# Changing a nanobody against an actinomycete polyketide cyclase

The starting design is a nanobody (VHH) that sits against a largely helical patch of a polyketide cyclase from Actinomycetes, mainly through CDR3. All structures and binding outcomes here are computed predictions, not measurements.

Target: MIEVQEHGELGAPAPRVWGLVADFGGFVEMLVASRNGEVTTHGSGVGMTRTVDVDGERLVERLDEVDEERWRTRYSMIVTGPLPIADYQATITLNPLRHDRCRLDWAGSFVPDGATEDDAAAAVRAVYVEGIALMRQRFGG

Starting design: QVQLQESGGGLVQAGGSLRLSCAASGSSIAYATVGWYRQAPGKQREFVAISKDDETEYAGSVKGRFTISRDNAKNTVYLQMNSLEPEDTAVYYCNVRGIFQQYWGQGTQVTVSA

Predicted starting complex, target first:
Amino acid sequence: MIEVQEHGELGAPAPRVWGLVADFGGFVEMLVASRNGEVTTHGSGVGMTRTVDVDGERLVERLDEVDEERWRTRYSMIVTGPLPIADYQATITLNPLRHDRCRLDWAGSFVPDGATEDDAAAAVRAVYVEGIALMRQRFGG
Amino acid sequence: QVQLQESGGGLVQAGGSLRLSCAASGSSIAYATVGWYRQAPGKQREFVAISKDDETEYAGSVKGRFTISRDNAKNTVYLQMNSLEPEDTAVYYCNVRGIFQQYWGQGTQVTVSA
């Protein structure tokens, strides 16, 4: 089981950033927008899924937990996407900071699938690093 | 954020060779689609070569003369250009398709003299 975590400071308060992070479809829709990615959702609340399609490569993720008091979500991949990983679970947590800012922490656990541990970890780290960069573009940082 | 820096351009006589490099920093590009494009004065930027996974594709005008490659340990993409012709004169750009964004270098000039 490999673990990867990344973080970044955002120029907006946690509740404002949470409005996007807790939108299970909208969060990823924002992330894949520049790649003309498509996101569809099924269901609502915990147990809902998002289907993400970018350039014909598709994955499905399930929302496993939402903690409104701690600004924390947990989700898992239920249909394998293009990355060389399996048993993927991830958590996003927002931590309030001074002066109407917050820190976003993104952590995942997984096993390699068709790649080395280092290559699988690098792929997941790229998701978090690029995703956090887009969040900083959206909210400042 | 991925930052790209091209190098290896210059002036070369027709029939000569050059090797372009594109060093990436900020994140690994191991799983990214990478490519080379070029733009001659007064023309649109055009496709030269692309590498995805272990597959490569080339523009017809360079096939057999140019080879794209990468060294994931160095986070670097290369373009080996052989049998250069004056028509290959252009600014060459590195492109990386990341997870959510595309990245471009600033370009490196290649000039092929008769």

Numbering is sequential along each chain, with no antibody scheme. Binder F100 lies among target L31, V32, V127, E130, G131 and L134, while the CDR3 backbone hydrogen bonds to target S34, R35 and E130. Binder K52 and R97 form salt bridges with target E57 and D55, respectively. Each variant is made from the best design so far, the template.

## A to R at position 30, K to R at position 52

Binder A30 has no steady contact, and K52 pairs with target E57. This variant is predicted to be strongly affinity-lowering. No reliable pose emerges, so contacts cannot explain the loss, and either change could be responsible.

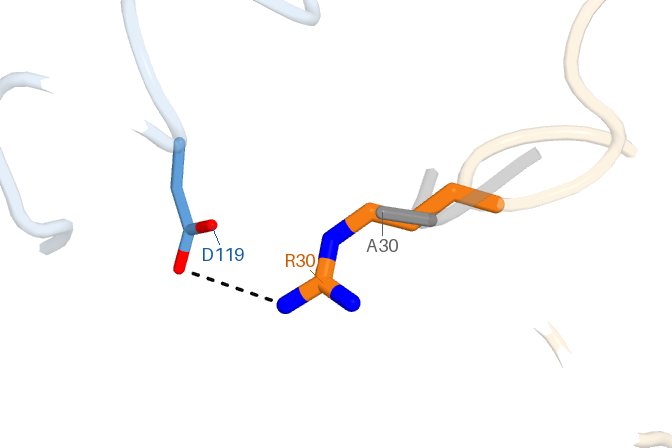
A to R at position 30 near target D119, with the old side chain gray, the new one orange and target residues blue. Here and below, any dashes link polar atoms that lie close in one sampled model; only those that persist from model to model count as bonds in the text.

## F to H at position 100

Binder F100 fills the pocket around target L31 and L134. With histidine introduced, predicted affinity falls sharply. The binder cannot be placed confidently, probably because a smaller, polar ring suits this greasy pocket poorly.

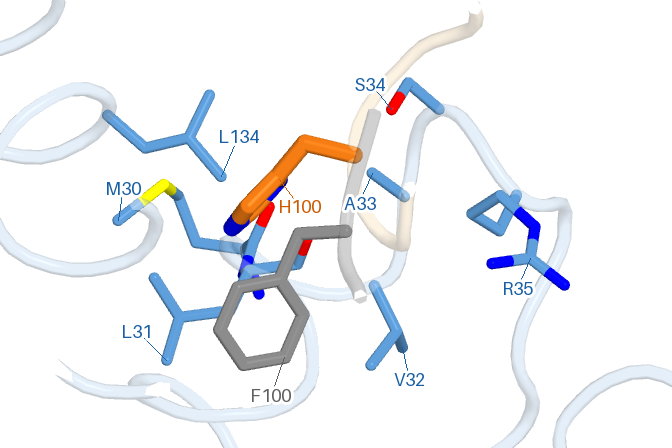
F to H at position 100, overlaid on the template's pose, with target L31, V32, R35 and L134.

## S to V at position 27, R to Y at position 97

Binder S27 has no stable partner, while R97 bridges to target D55 beside the like-charged R35. Predicted binding is about flat, so the template stays. V27 now meets target E130, and Y97 rests on target R35. New packing and less repulsion may offset the lost salt bridge.

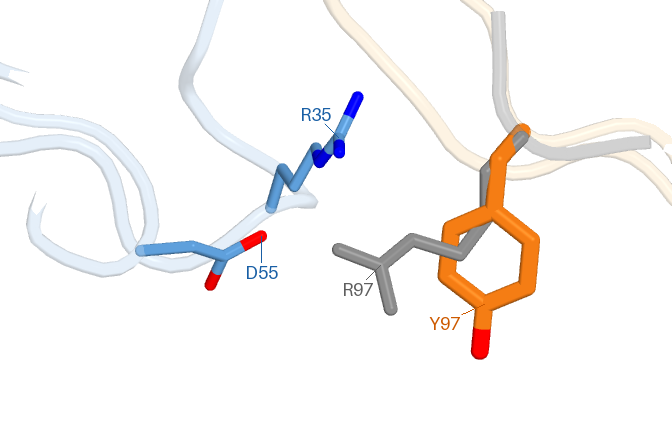
R to Y at position 97, with target R35 and D55.

## G to R at position 98, Q to E at position 102

Binder G98 bonds to target R35 through its backbone, and Q102 makes no lasting contact. Relative to the template, predicted binding improves, and both changes carry forward.

R98 keeps the backbone bond, lies against target A126 and forms a salt bridge with target E130, whereas E102 only grazes target R35. The new charge pair is the likelier cause, though the changes are not tested separately.

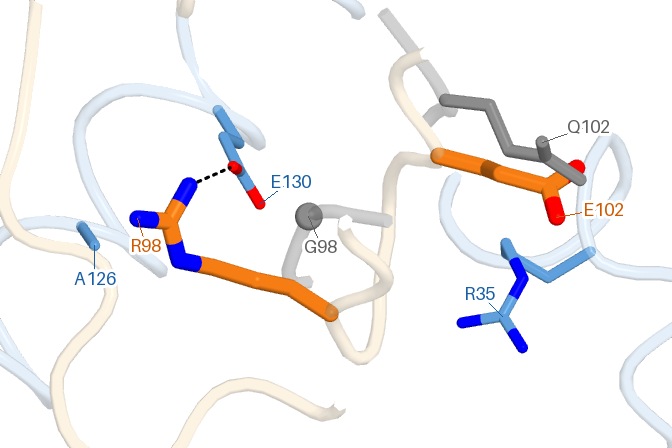
G to R at position 98 and Q to E at position 102, with target R35, A126 and E130.

## Y to F at position 31, F to W at position 100

Binder Y31 rests on target P84, A115 and D119, and F100's pocket now includes target W106. The variant is modelled as strongly affinity-lowering.

F31 keeps the same neighbors. W100 reaches target V28 but loses W106 and G131, and binder R97 loses its salt bridge. The bulkier ring may be unseating CDR3, although this pair alone cannot assign blame.

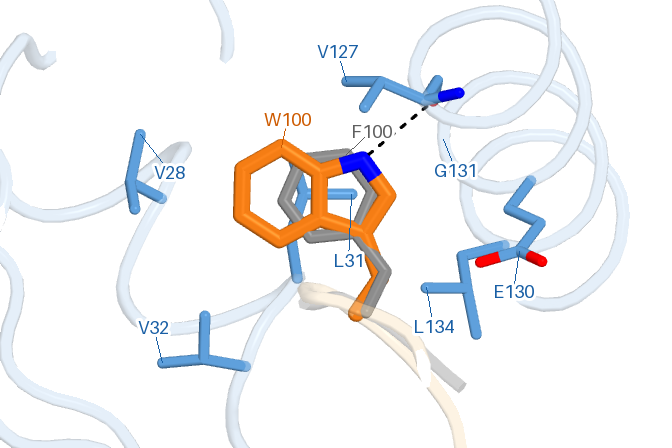
F to W at position 100, with target V28, L31, V127 and L134.

## Y to L at position 31

Binder Y31 lies across target P84, A115 and D119. With leucine in its place, expected affinity drops steeply. There is no dependable pose to inspect, but a branched side chain plausibly cannot replace a flat ring against proline.

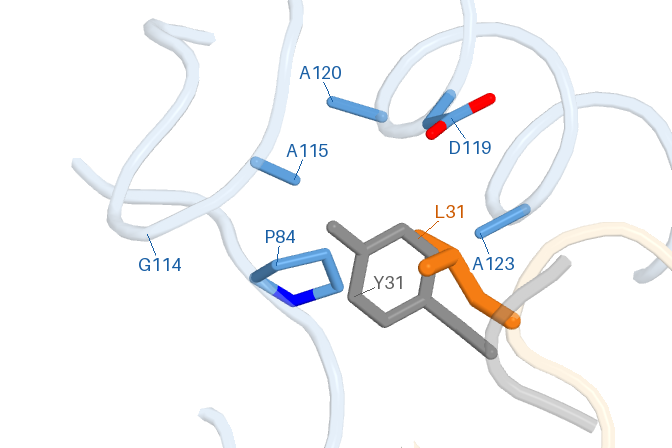
Y to L at position 31, with target P84, A115 and D119.

## S to F at position 28

Binder S28 only brushes target A122. Phenylalanine here sends predicted binding down versus the template. F28 does settle against target A126, so the contacts leave the loss unexplained.

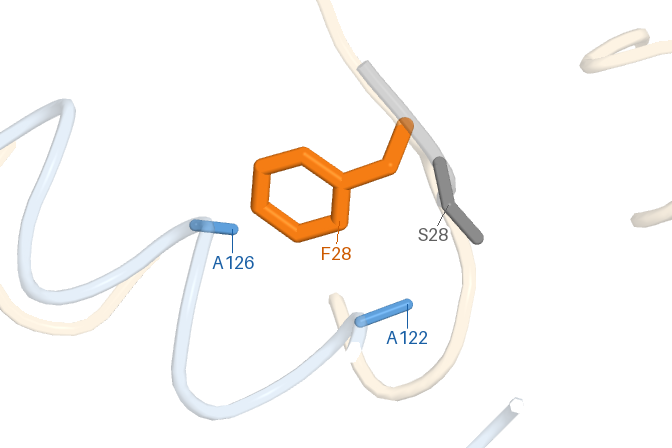
S to F at position 28, with target A122 and A126.

## A to R at position 30, R to Q at position 97, F to Q at position 100

Binder A30 skims target D119, R97 pairs with target D55, and F100 occupies the pocket. Relative to the template, computed binding deteriorates badly, and no convincing pose forms. A polar group in the pocket is a likely cause, as with histidine, but the other changes may contribute.

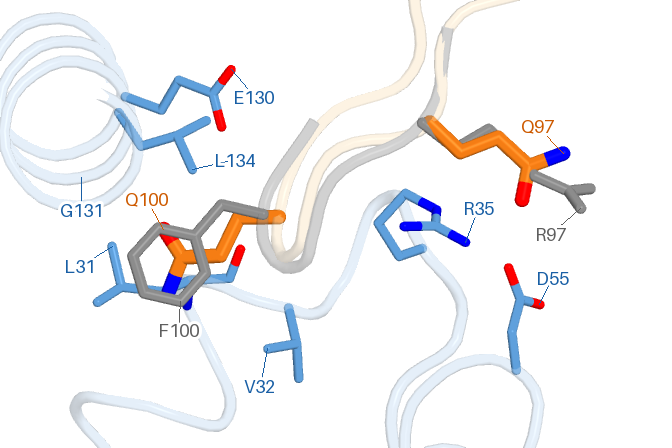
F to Q at position 100 and R to Q at position 97, overlaid on the template's pose, with target L31, R35, D55 and L134.

## A to P at position 30, R to L at position 98, Y to F at position 103

Binder A30 hardly reaches target D119, while R98 and Y103 hold target E130 by a salt bridge and a hydrogen bond. This variant is predicted to be affinity-lowering.

The pose shifts, and neither P30 nor F103 makes steady contact. L98 keeps the backbone bond and still touches target E130, but cannot pair with its charge. Taking two polar partners from that carboxylate probably hurts.

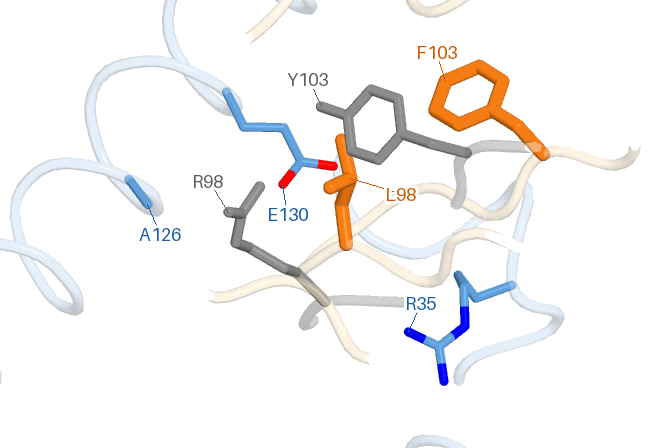
R to L at position 98 and Y to F at position 103, with target R35, A126 and E130.

## Q to M at position 101

Binder Q101 sits against target E130 and L134. With methionine introduced, predicted affinity rises, and this becomes the template.

M101 has the same partners, and binder I99 gains contact with target L59. This single change earns the credit, probably because a flexible, nonpolar side chain suits the target's leucine better than an amide does.

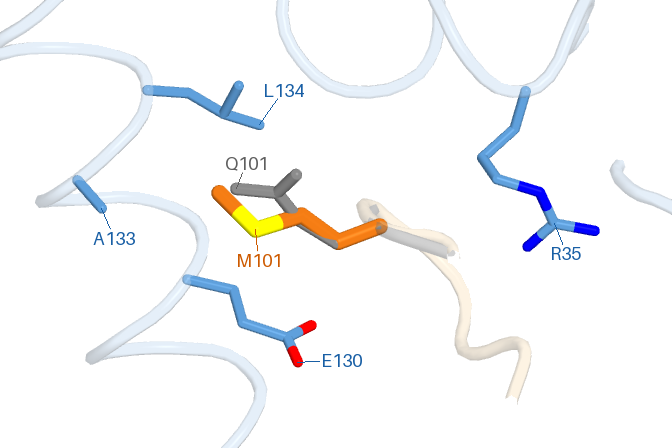
Q to M at position 101, with target E130, A133 and L134.

## Y to F at position 31

Binder Y31 still contacts target P84, A115 and D119. Removing its hydroxyl leaves modelled binding about flat, and the template keeps tyrosine. F31 makes the same contacts, suggesting that the ring is what matters. This also points to W100 as the problem in the earlier pair.

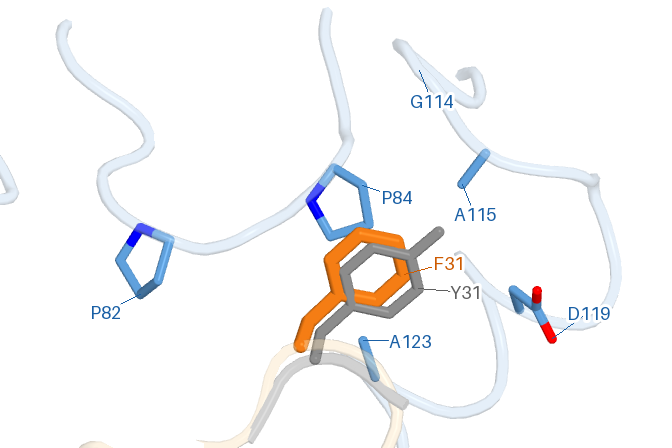
Y to F at position 31, with target P84, A115 and D119.

## Y to N at position 31, R to K at position 98

Binder Y31 covers the patch around target P84, and R98 engages target R35, A126 and E130. Against the template, predicted binding deteriorates severely, with no trustworthy pose. Losing the ring would fit the leucine result, so whether lysine can serve at 98 stays open.

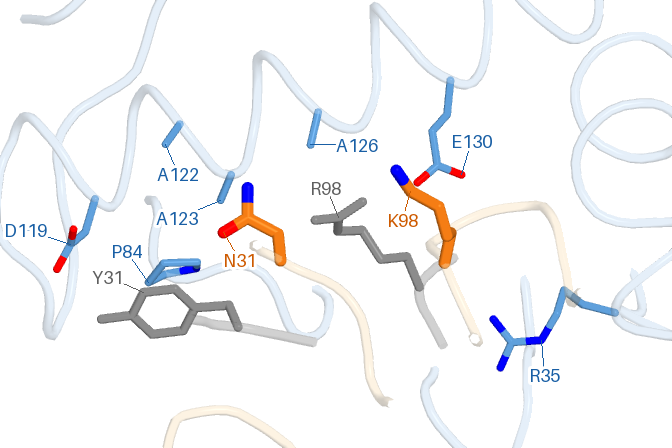
R to K at position 98 and Y to N at position 31, with target R35, P84, D119 and E130.

## S to G at position 28, R to Y at position 97, Y to M at position 103

Binder S28 grazes target A122, R97 pairs with target D55, and Y103 hydrogen bonds to target E130. The variant is computed to be strongly affinity-lowering.

G28 and M103 make only glancing contacts, Y97 leans on target R35, and binder I99 loses target P82 and L83. Since Y97 is tolerated in an earlier variant, losing Y103 is a reasonable suspect, though the backgrounds differ.

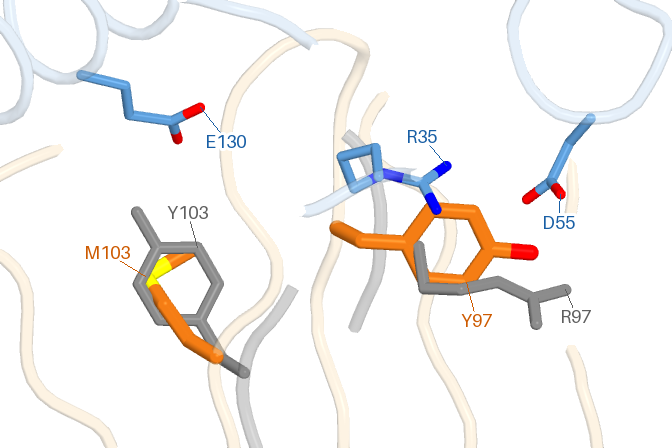
R to Y at position 97 and Y to M at position 103, with target R35, D55 and E130.

## Y to F at position 31, A to S at position 32, D to G at position 53

Binder Y31 touches target P84, A115 and D119, A32 has no regular partner, and D53 sits near the like-charged target E57. With these changes introduced, predicted affinity rises, and all three are kept.

F31 retains target P84 and A115, while S32 and G53 make no steady contact. Because F31 alone is neutral, relief of charge repulsion is a plausible reason, though effects on loop shape remain possible.

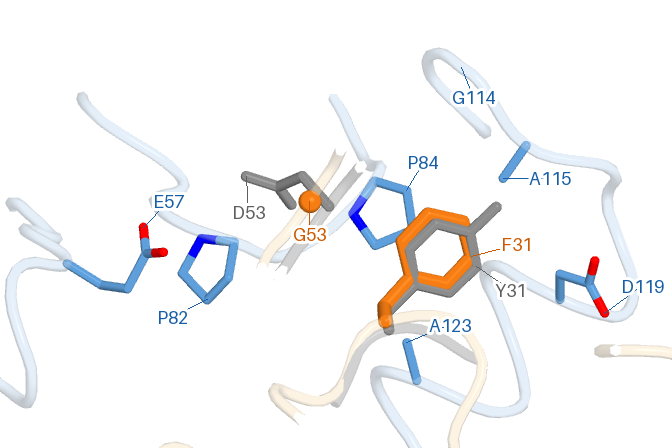
Y to F at position 31 and D to G at position 53, with target E57, P84 and A115.

## R to L at position 97, I to Y at position 99, E to V at position 102

Binder R97 bridges to target D55, I99 nestles among target L59, P82 and L83, and E102 brushes target R35. Predicted binding is far down versus the template.

L97 touches target R35 but has no salt bridge, and V102 stays marginal. Y99 gains target V52 and V54 while losing L83. The missing charge pair or the extra bulk at 99 could be responsible.

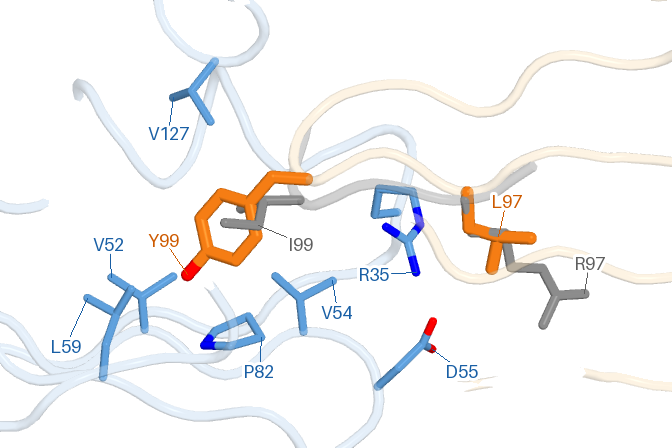
I to Y at position 99 and R to L at position 97, with target R35, V54, D55, L59 and P82.

## The resulting design and what this target wants

The best design carries F31, S32, G53, R98, M101 and E102. It is predicted to bind far better than the start, with a confidently modelled interface.

Final design: QVQLQESGGGLVQAGGSLRLSCAASGSSIAFSTVGWYRQAPGKQREFVAISKGDETEYAGSVKGRFTISRDNAKNTVYLQMNSLEPEDTAVYYCNVRRIFMEYWGQGTQVTVSA

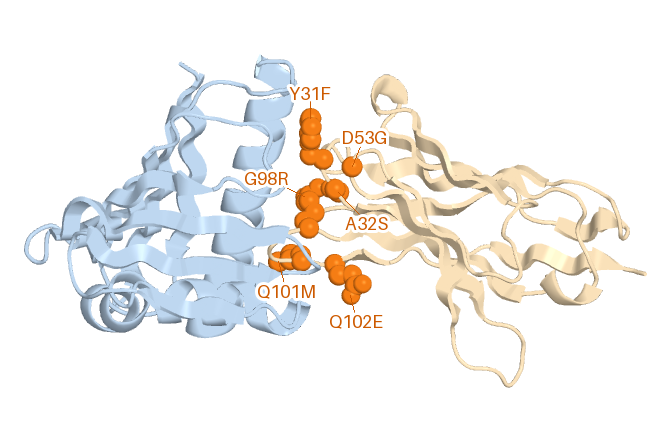
The final complex, with the target pale blue, the binder pale orange and side chains that differ from the start as orange spheres.

The predictions favor a hydrophobic CDR3 center on the binder: phenylalanine at 100 in the helical pocket, isoleucine at 99 and methionine at 101. Position 31 does best with an aromatic ring against target P84, with or without the hydroxyl.

Around that center, they favor partners for the target's acids: binder R98 and Y103 for target E130, K52 for target E57, and R97 for target D55, although none is tested alone and R97 may be replaceable. They disfavor polar or larger residues at 100, nonaromatic ones at 31, phenylalanine at 28 and, more tentatively, a negative charge at 53.